Client: The target is a metal-dependent transcriptional regulator from Thermoprotei: MVSKREEEYLEAIHILLMEKNVVRVKDLARILKVRAPTVVEFLEKLSRKGLVKYEKRELITLTDRGREIAEEIYRRHILLRDFLSEVLGVPFDQAEEDACNMEHSISDETLKRLEKLFEYIKRNPSLLKEIRCFIKSVKA

The starting antibody Fv, numbered sequentially along each chain, is: VH: QVQLVQSGAEVKKPGASVKVSCKASGYTFIRYNIVWVRQAPGQGLEWMGDLEPYGGNTFYSENFKGRVTMTRDTSTSTVYMELSSLRSEDTAVYYCARAFGVFAILTHWGQGTLVTVSS VL: DIQMTQSPSSLSASVGDRVTITCQASQDIEFGLSWYQQKPGKAPKLLIYYADFLMDGVPSRFSGSGSGQDYTLTISSLQPEDFATYYCLQTYSYPYTFGQGTKLEIK

Co-folded model of the target and the binder:
């Protein structure tokens, strides 16, 4: 089982590997807002789980399994962000932040049902507008 | 702050190519598509195509008939639009814009890059 | 391809007027339409998305409406800063297409 924090590491590594040819401990420390020794500890843990390749003289990379997990987290992020913004009307910046917090905690079962609901709503534009209108009219 | 900063104006001869850059900042680059739109002098807006930075996937307008190529460099958070076999009618301001969600909401735009094609 | 026809192509109005601009799509675009404002020498600015959702920071005098093939941008009480060119964009399906624009000028 991969923890929420471990998923955050895998996601960060994946994003950096897409942006850079070389991923270093200091890059991860900066993004994850932790000290380098903590990053090394997690990389060693993820390596023992077969999710990253990390040795002191080698580049940090993802295994196929680690990459698959990271790609799923990306998919979850986009789906959640778009649902929050487009269906619920959450402001764009808040939807990004909330998606980041939700993507590591939501179960596959819940996400699949949410995805089906979102597709149904997108195919029924009048329903989407009714939902948005109702949400706007309800006072907190 | 979300920003899209484009490269400077260019003057080109017919038959040449131009490559316009669009450097993104203030957000996670791979999570948003970039759309290219151009505007000839005194004319309206024309969609050129989309780039999905995550996978590098592109969708081009047929109006450019394979003359347009869009690429990205994820290490610099930069998108490029290259237009080849330039003609005088390609004289225009070229914009990049960040697209949000499935409805391609163009929330933020670059400042524009004037490309002038003249003999 | 979905053709977007904007009307009128130009419009003269006075401060305080109610202004309407229309876009007609060649087929049903199911609210997949956004409105942009452009001032000379500037990039376009998003006003309204999904036909009638007002972008944050856009004055409430701007509103969108419509369905199917027919969409409208309304400025309820025209202000001096509203003199610009307005474009609709359909993003229902590729290729994405803009209307030809409506130039709003001071009378």
């Amino acid at each position: 089982m991969v923890s929420k924090r471990e998923e955050e590491y895998l996601e960060a590594i994946h994003i950096l590997l897409m942006e850079k040819n070389v991923v270093r401990v200091k890059d991860l420390a900066r993004i994850l807002k932790v000290r380098a020794p903590t990053v090394v500890e997690f990389l060693e843990k993820l390596s023992r789980k077969g999710l990253v390749k990390y040795e002191k003289r080698e580049l940090i990379t993802l295994t196929d399994r680690g990459r698959e997990i990271a790609e799923e987290i990306y998919r979850r992020h986009i789906l959640l962000r778009d649902f929050l913004s487009e269906v619920l009307g959450v402001p764009f910046d808040q939807a990004e932040e909330d998606a980041c917090n939700m993507e590591h905690s939501i179960s596959d079962e819940t996400l699949k049902r949410l995805e089906k609901l979102f597709e149904y709503i997108k195919r029924n534009p009048s329903l989407l507008k009714e939902i948005r209108c109702f949400i706007k009219s309800v006072k907190a | 702050q979300v920003q899209l900063v484009q490269s400077g104006a260019e003057v080109k001869k017919p038959g040449a190519s131009v490559k316009v850059s669009c450097k993104a900042s203030g957000y996670t680059f791979i999570r948003y598509n970039i759309v290219w739109v151009r505007q000839a002098p005194g004319q309206g807006l024309e969609w050129m195509g989309d780039l999905e930075p995550y996978g590098g996937n592109t969708f081009y307008s047929e109006n450019f008939k394979g003359r347009v190529t869009m690429t990205r460099d994820t290490s610099t958070s930069t998108v490029y639009m290259e237009l080849s076999s330039l003609r005088s009618e390609d004289t225009a301001v070229y914009y990049c814009a960040r697209a949000f969600g499935v409805f391609a909401i163009l929330t933020h735009w670059g400042q524009g890059t004037l490309v002038t094609v003249s003999s | 391809d979905i053709q977007m026809t904007q009307s009128p192509s130009s419009l003269s109005a006075s401060v305080g007027d109610r202004v309407t601009i229309t876009c007609q799509a060649s087929q049903d675009i199911e609210f997949g339409l956004s409105w942009y404002q452009q001032k000379p020498g500037k990039a376009p600015k998003l006003l309204i998305y999904y036909a009638d959702f007002l972008m944050d920071g856009v004055p409430s005098r701007f509103s969108g409406s419509g369905s199917g093939q027919d969409y409208t941008l309304t400025i309820s009480s025209l202000q001096p800063e509203d003199f610009a060119t307005y474009y609709c964009l359909q993003t229902y399906s590729y290729p994405y297409t803009f209307g030809q624009g409506t130039k709003l000028e001071i009378k």

Consultant: All structures and binding outcomes here are computed predictions, not measurements.

Client: What comes of heavy Asn57Asp with light Tyr94Leu?

Consultant: Predicted binding is about the same. Neither position holds a steady contact with the target before or after, and the starting design remains the current lead.

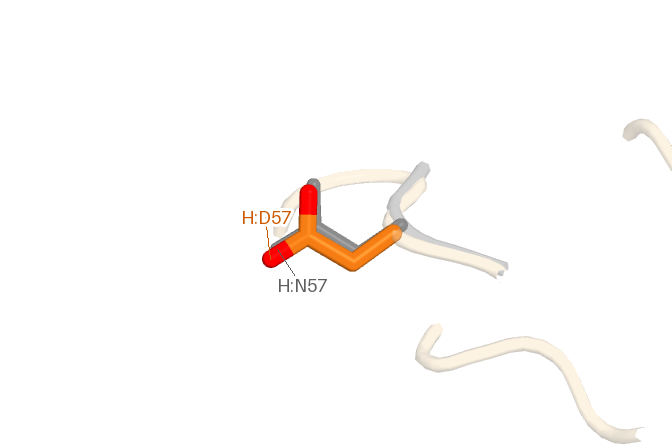
Heavy Asn57Asp, old binder overlaid on the new pose, with the old side chain gray, the new one orange and no target residue (otherwise blue) near enough to draw. The close-ups each come from a single predicted structure, whose polar contacts are dashed; the text goes by what most predictions agree on, which may be fewer bonds.

Client: And heavy Arg31Tyr with heavy Phe100His?

Consultant: The pair outperforms in silico and becomes the current lead. Heavy Tyr31 gives up salt bridges to target Glu11 and Glu96, but hydrogen-bonds to Glu11 and lies against the target's Tyr74, His77 and Ile78. Heavy His100 keeps a ring against target Arg81 and Phe92 while adding a hydrogen bond to Ser85. Both sites may suit polar rings, though neither change is tested alone.

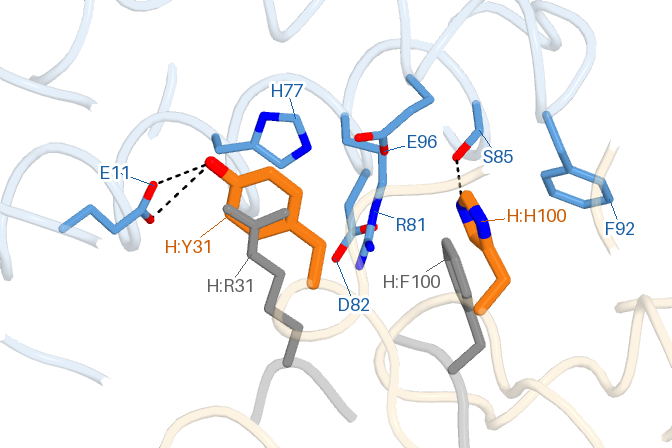
Heavy Arg31Tyr and Phe100His with target Glu11, His77, Arg81, Ser85 and Phe92.

Client: What about heavy Val102Thr and Ile105Thr?

Consultant: This design is predicted to bind more tightly, so both carry forward. Valine only grazes the target, whereas heavy Thr102, similar in size but bearing a hydroxyl, hydrogen-bonds to target Glu86 and meets Lys122. Heavy Thr102 and Phe103 also gain backbone bonds to that glutamate, and heavy Thr105 retains contact with target Phe92. The new bonds plausibly explain the gain.

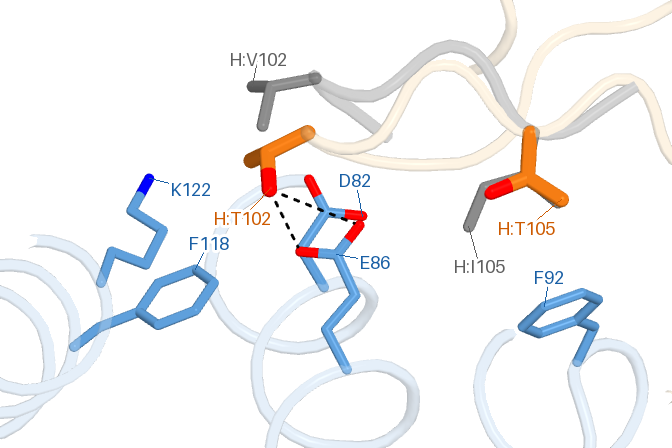
Heavy Val102Thr and Ile105Thr with target Glu86, Phe92 and Lys122.

Client: Heavy Glu52His, Tyr54Val and Gly101Pro?

Consultant: They are far inferior by the score. In the current lead, heavy Glu52 hydrogen-bonds to target Tyr74, and heavy Tyr54 covers target His14, Ile15, Met18 and Tyr74. The variant cannot be placed reliably, so lost packing or a proline-distorted loop is only a guess.

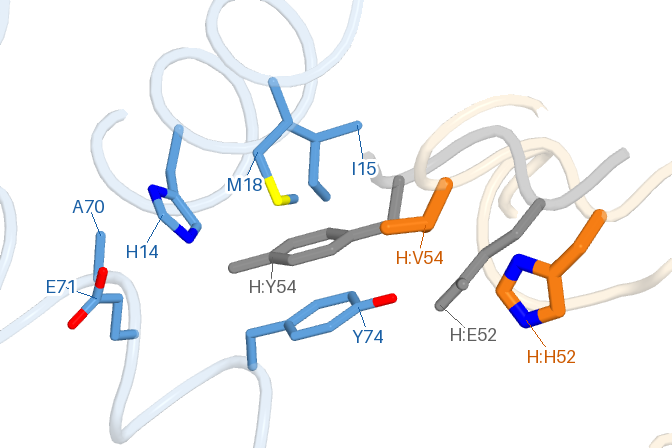
Heavy Tyr54Val and Glu52His with target His14, Ile15, Met18 and Tyr74.

Client: How does heavy Pro53Leu with light Tyr49Phe fare?

Consultant: It is predicted to bind more weakly. Heavy 53 has no stable contact either way, and light 49 still meets target Phe92. The harm may be indirect: heavy His100 loses packing against target Ser85, and heavy Phe103 its backbone bond to target Glu86.

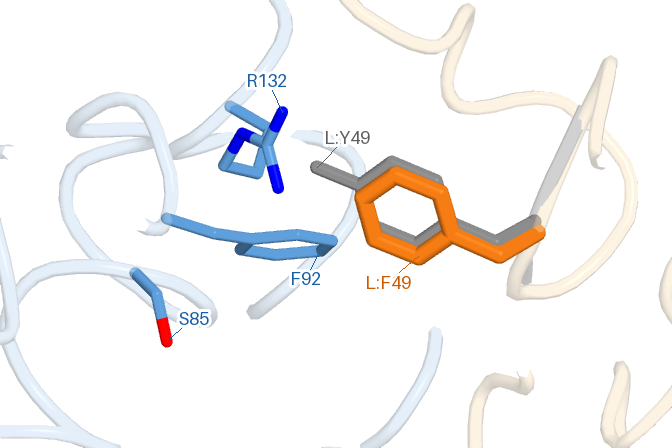
Light Tyr49Phe with target Ser85, Phe92 and Arg132.

Client: Heavy Gly101Tyr with light Phe53Asp and Asp56Phe?

Consultant: This round is computed to be highly unfavorable. Light Asp53 gains salt bridges to target Arg132 and Lys136, but light 56 leaves target Pro91. Heavy Tyr101 leans on target Arg81 while heavy His100 loses its packing there and on Ser85, suggesting that bulk displaces the loop.

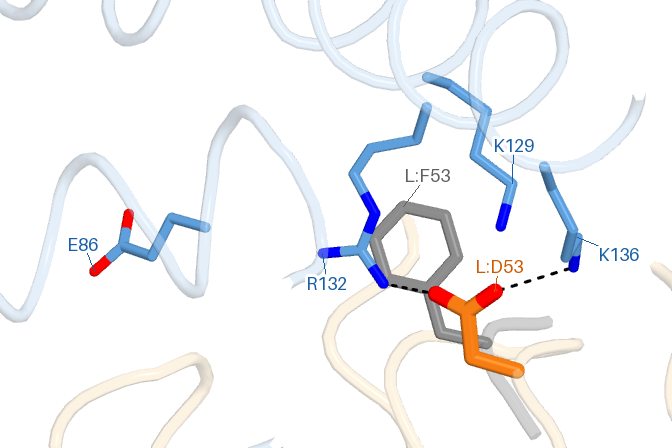
Light Phe53Asp with target Lys129, Arg132 and Lys136.

Client: And heavy Gly101Leu with light Phe53Tyr?

Consultant: Predicted binding is far worse, with no trustworthy pose to explain it. Heavy Gly101 sits near target Arg81, Asp82 and Glu86 in the current lead, where a side chain may not fit.

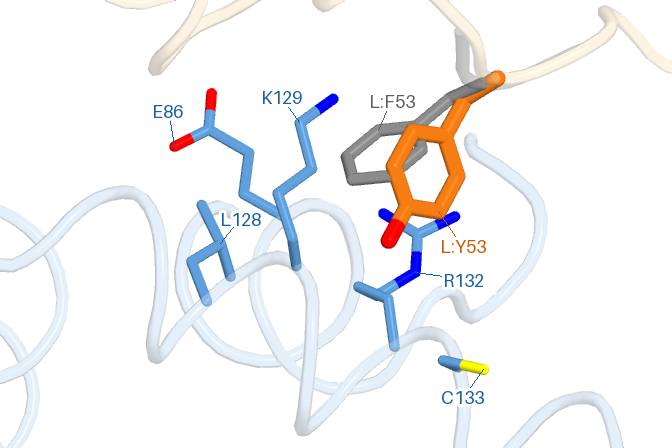
Light Phe53Tyr, overlaid on the earlier design's pose, with target Leu128, Lys129 and Arg132.

Client: What happens with heavy Tyr31Gln and light Phe31Gly?

Consultant: They underperform in silico. Heavy Gln31 hydrogen-bonds to target His77 but lets go of Glu11 and Tyr74, while light Gly31 abandons target Pro125 and Lys129. Losing either ring could be responsible.

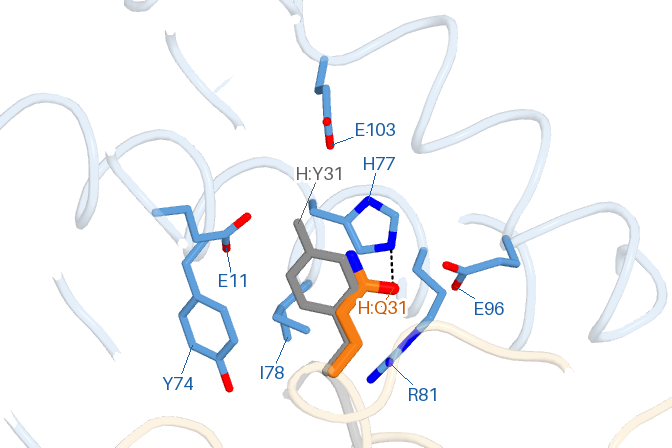
Heavy Tyr31Gln with target Glu11, Tyr74, His77 and Ile78.

Client: Heavy Glu52Asn and Phe103Trp, plus light Phe53Tyr?

Consultant: They are about level by the score, so the current lead stays. Heavy Asn52 loses the bond to target Tyr74, while heavy Trp103 still rests on target Glu86 and Leu128, and light Tyr53 on target Lys129 and Arg132. Tolerance of that tyrosine here points to heavy Gly101Leu as the earlier problem.

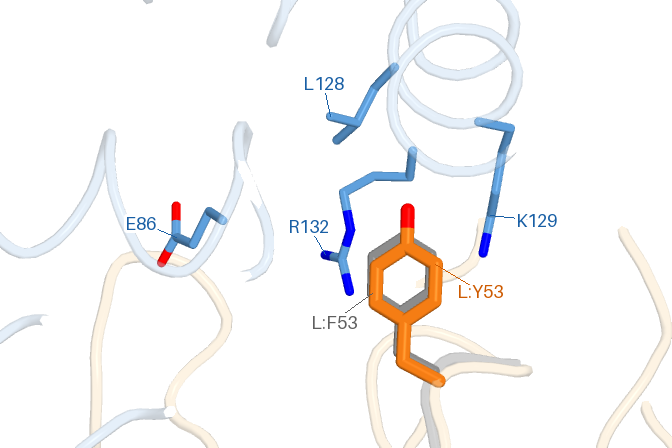
Light Phe53Tyr with target Glu86, Leu128, Lys129 and Arg132.

Client: What about heavy Glu52Asn and Asn57Asp with light Tyr94Leu?

Consultant: The combination is predicted to bind better and becomes the current lead. Heavy Asn52 only brushes target Tyr74, and the other two make no lasting contact. Each also appears in a neutral round, and the contacts do not explain this gain.

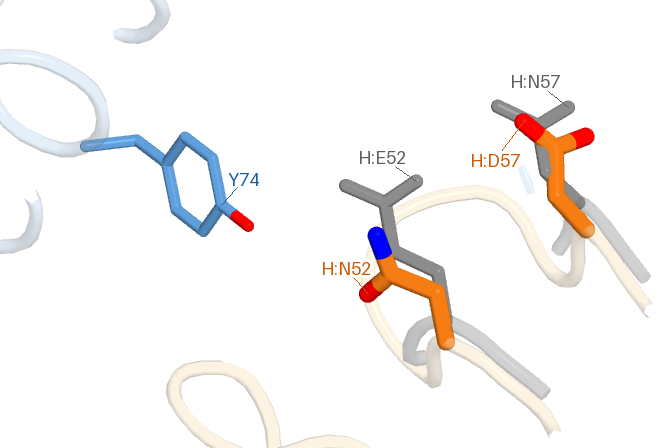
Heavy Glu52Asn and Asn57Asp with target Tyr74.

Client: Heavy Tyr54Phe, His100Arg and Phe103Gly?

Consultant: That set underperforms badly in silico. Without its hydroxyl, heavy 54 loses the hydrogen bond to target His14. Heavy Arg100 brings positive charge beside target Arg81, and heavy Gly103 gives up target Glu86 and Leu128. All three could contribute.

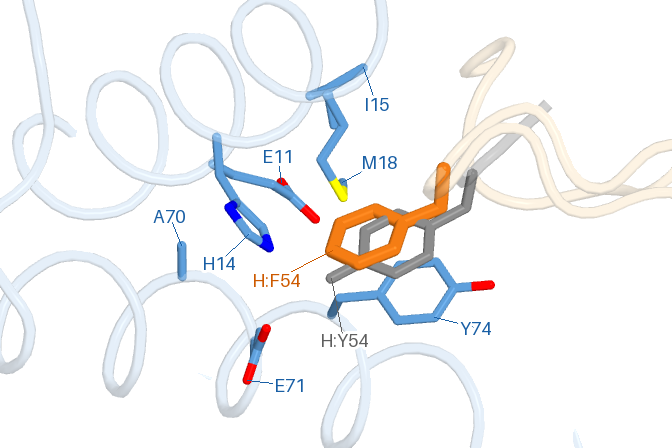
Heavy Tyr54Phe with target His14, Ile15, Met18 and Tyr74.

Client: And heavy Tyr32Leu, Arg98Ser and Thr102Ser?

Consultant: Computed binding hardly moves, and none is kept. Heavy Ser102 preserves the hydrogen bonds to target Glu86, and heavy 98 has little contact to lose. Heavy Leu32 largely releases target Arg81 and Glu96, and the contacts leave it unclear why that costs so little.

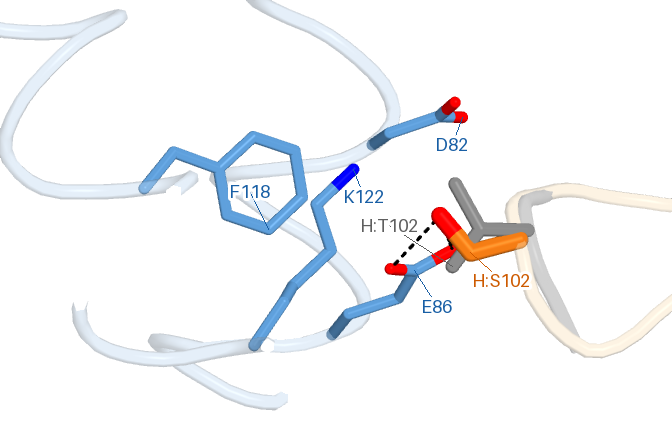
Heavy Thr102Ser with target Glu86 and Lys122.

Client: How do light Asp52Tyr and Phe53Tyr do?

Consultant: They are inferior by the score. Light 52 trades its salt bridge to target Lys129 for a hydrogen bond and packing, while light 31, 50 and 53 lose their hold on that lysine. Since light Tyr53 is tolerated in another round, the missing charge is the likelier cause.

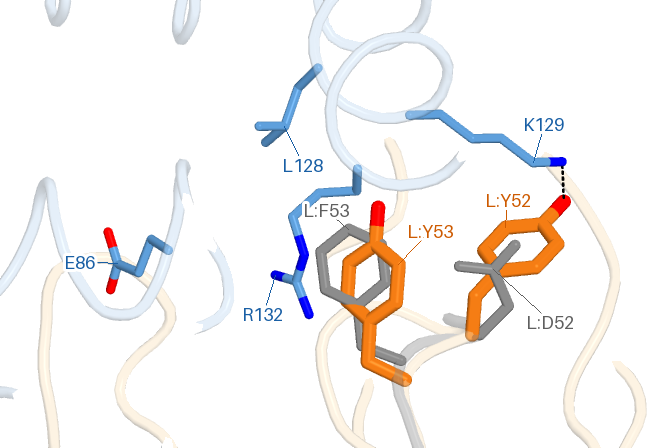
Light Asp52Tyr and Phe53Tyr with target Lys129 and Arg132.

Client: Heavy Tyr32His with light Phe31Leu?

Consultant: The prediction is weaker binding. Heavy His32 reproduces tyrosine's contacts with target Arg81 and Glu96, but light Leu31 scarcely reaches target Pro125 and Lys129, and light Tyr50 loses its backbone bond to that lysine. This hints that light 31 needs its ring.

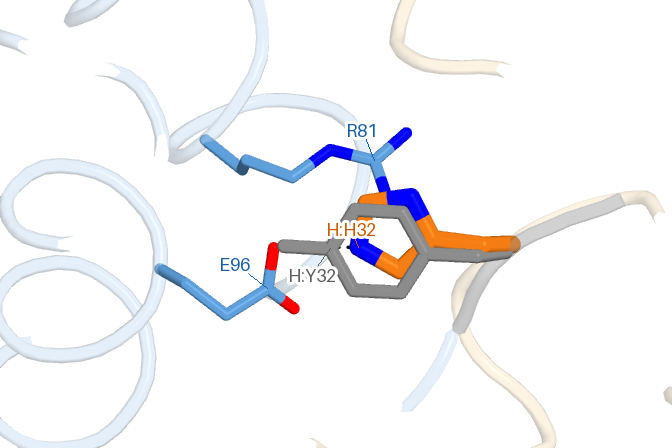
Heavy Tyr32His with target Arg81 and Glu96.

Client: Heavy Tyr31Gln and Tyr32Thr with light Tyr49Gln?

Consultant: Together they are computed to be very unfavorable. Heavy Gln31 loses target Glu11, heavy Thr32 bonds to target Arg81 but loses Glu96, and light Gln49 nearly detaches from target Phe92 and Arg132. Removing three rings probably sacrifices too much packing.

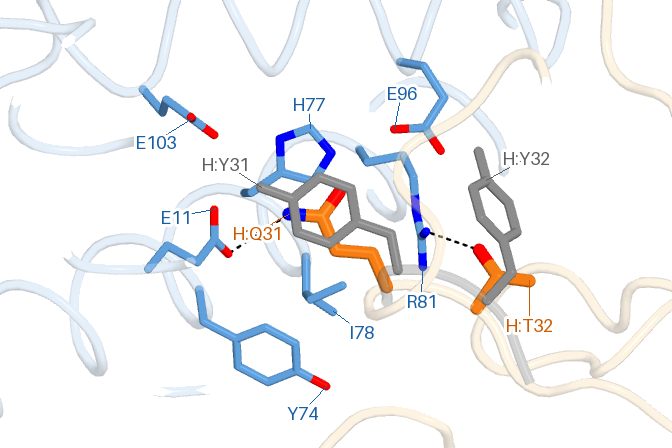
Heavy Tyr31Gln and Tyr32Thr with target Glu11, His77, Arg81 and Glu96.

Client: What about heavy Thr102Ile and Phe103Leu?

Consultant: This pair is predicted to bind worse. Heavy Ile102, lacking a hydroxyl, still touches target Lys122 but no longer bonds to Glu86. Heavy Leu103 loses its backbone bond to that glutamate and its contact with target Leu128, so both changes may loosen the loop.

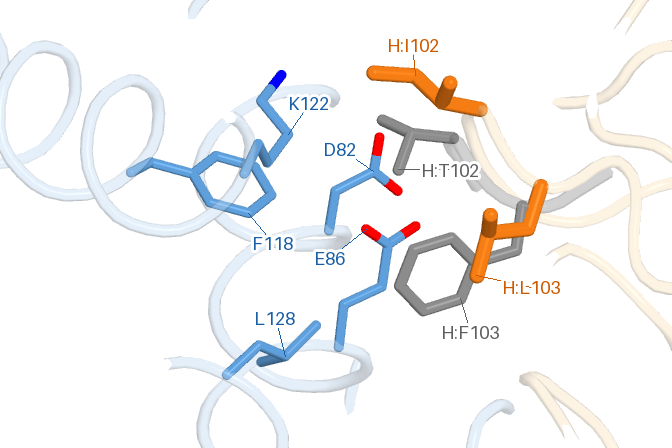
Heavy Thr102Ile and Phe103Leu with target Glu86, Lys122 and Leu128.

Client: And heavy Tyr31Trp and Gly101Asn with light Tyr50His?

Consultant: They underperform by a wide margin in silico. Heavy Trp31 packs broadly but lacks the bond to target Glu11, and light His50 loses target Lys129. With heavy Asn101 present, heavy His100 and Phe103 shed the same contacts as with heavy Tyr101, again suggesting a disturbed loop.

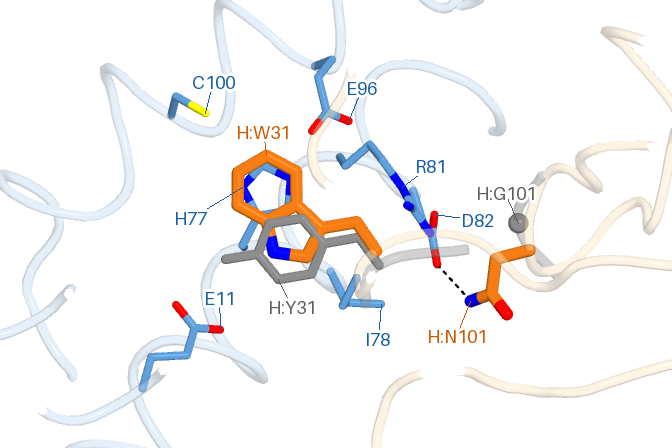
Heavy Tyr31Trp and Gly101Asn with target Glu11, His77, Ile78, Arg81 and Asp82.

Client: Which design is best overall?

Consultant: The one carrying heavy Arg31Tyr, Glu52Asn, Asn57Asp, Phe100His, Val102Thr and Ile105Thr with light Tyr94Leu, predicted to bind far better than the start: VH: QVQLVQSGAEVKKPGASVKVSCKASGYTFIYYNIVWVRQAPGQGLEWMGDLNPYGGDTFYSENFKGRVTMTRDTSTSTVYMELSSLRSEDTAVYYCARAHGTFATLTHWGQGTLVTVSS VL: DIQMTQSPSSLSASVGDRVTITCQASQDIEFGLSWYQQKPGKAPKLLIYYADFLMDGVPSRFSGSGSGQDYTLTISSLQPEDFATYYCLQTYSLPYTFGQGTKLEIK

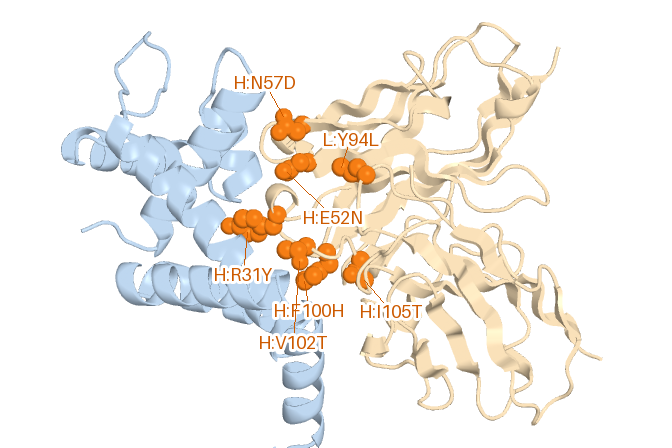
The final complex, target pale blue and binder pale orange, with side chains that differ from the start as orange spheres.

Client: What does this target want from a binder?

Consultant: The predictions favor rings that also hydrogen-bond: heavy Tyr31 at target Glu11, heavy Tyr54 at target His14 and heavy His100 at target Ser85. Around target Glu86, they favor glycine at heavy 101, a small hydroxyl side chain at heavy 102 and an aromatic at heavy 103. They also prefer light Tyr49 against target Phe92, and acidic light Asp52 at target Lys129, flanked by aromatics at light 31, 50 and 53.

Because the changes come in groups, these preferences are inferences. The predictions argue against stripping those rings, placing positive charge beside target Arg81 or giving up the salt bridge to target Lys129, and most consistently against replacing heavy Gly101.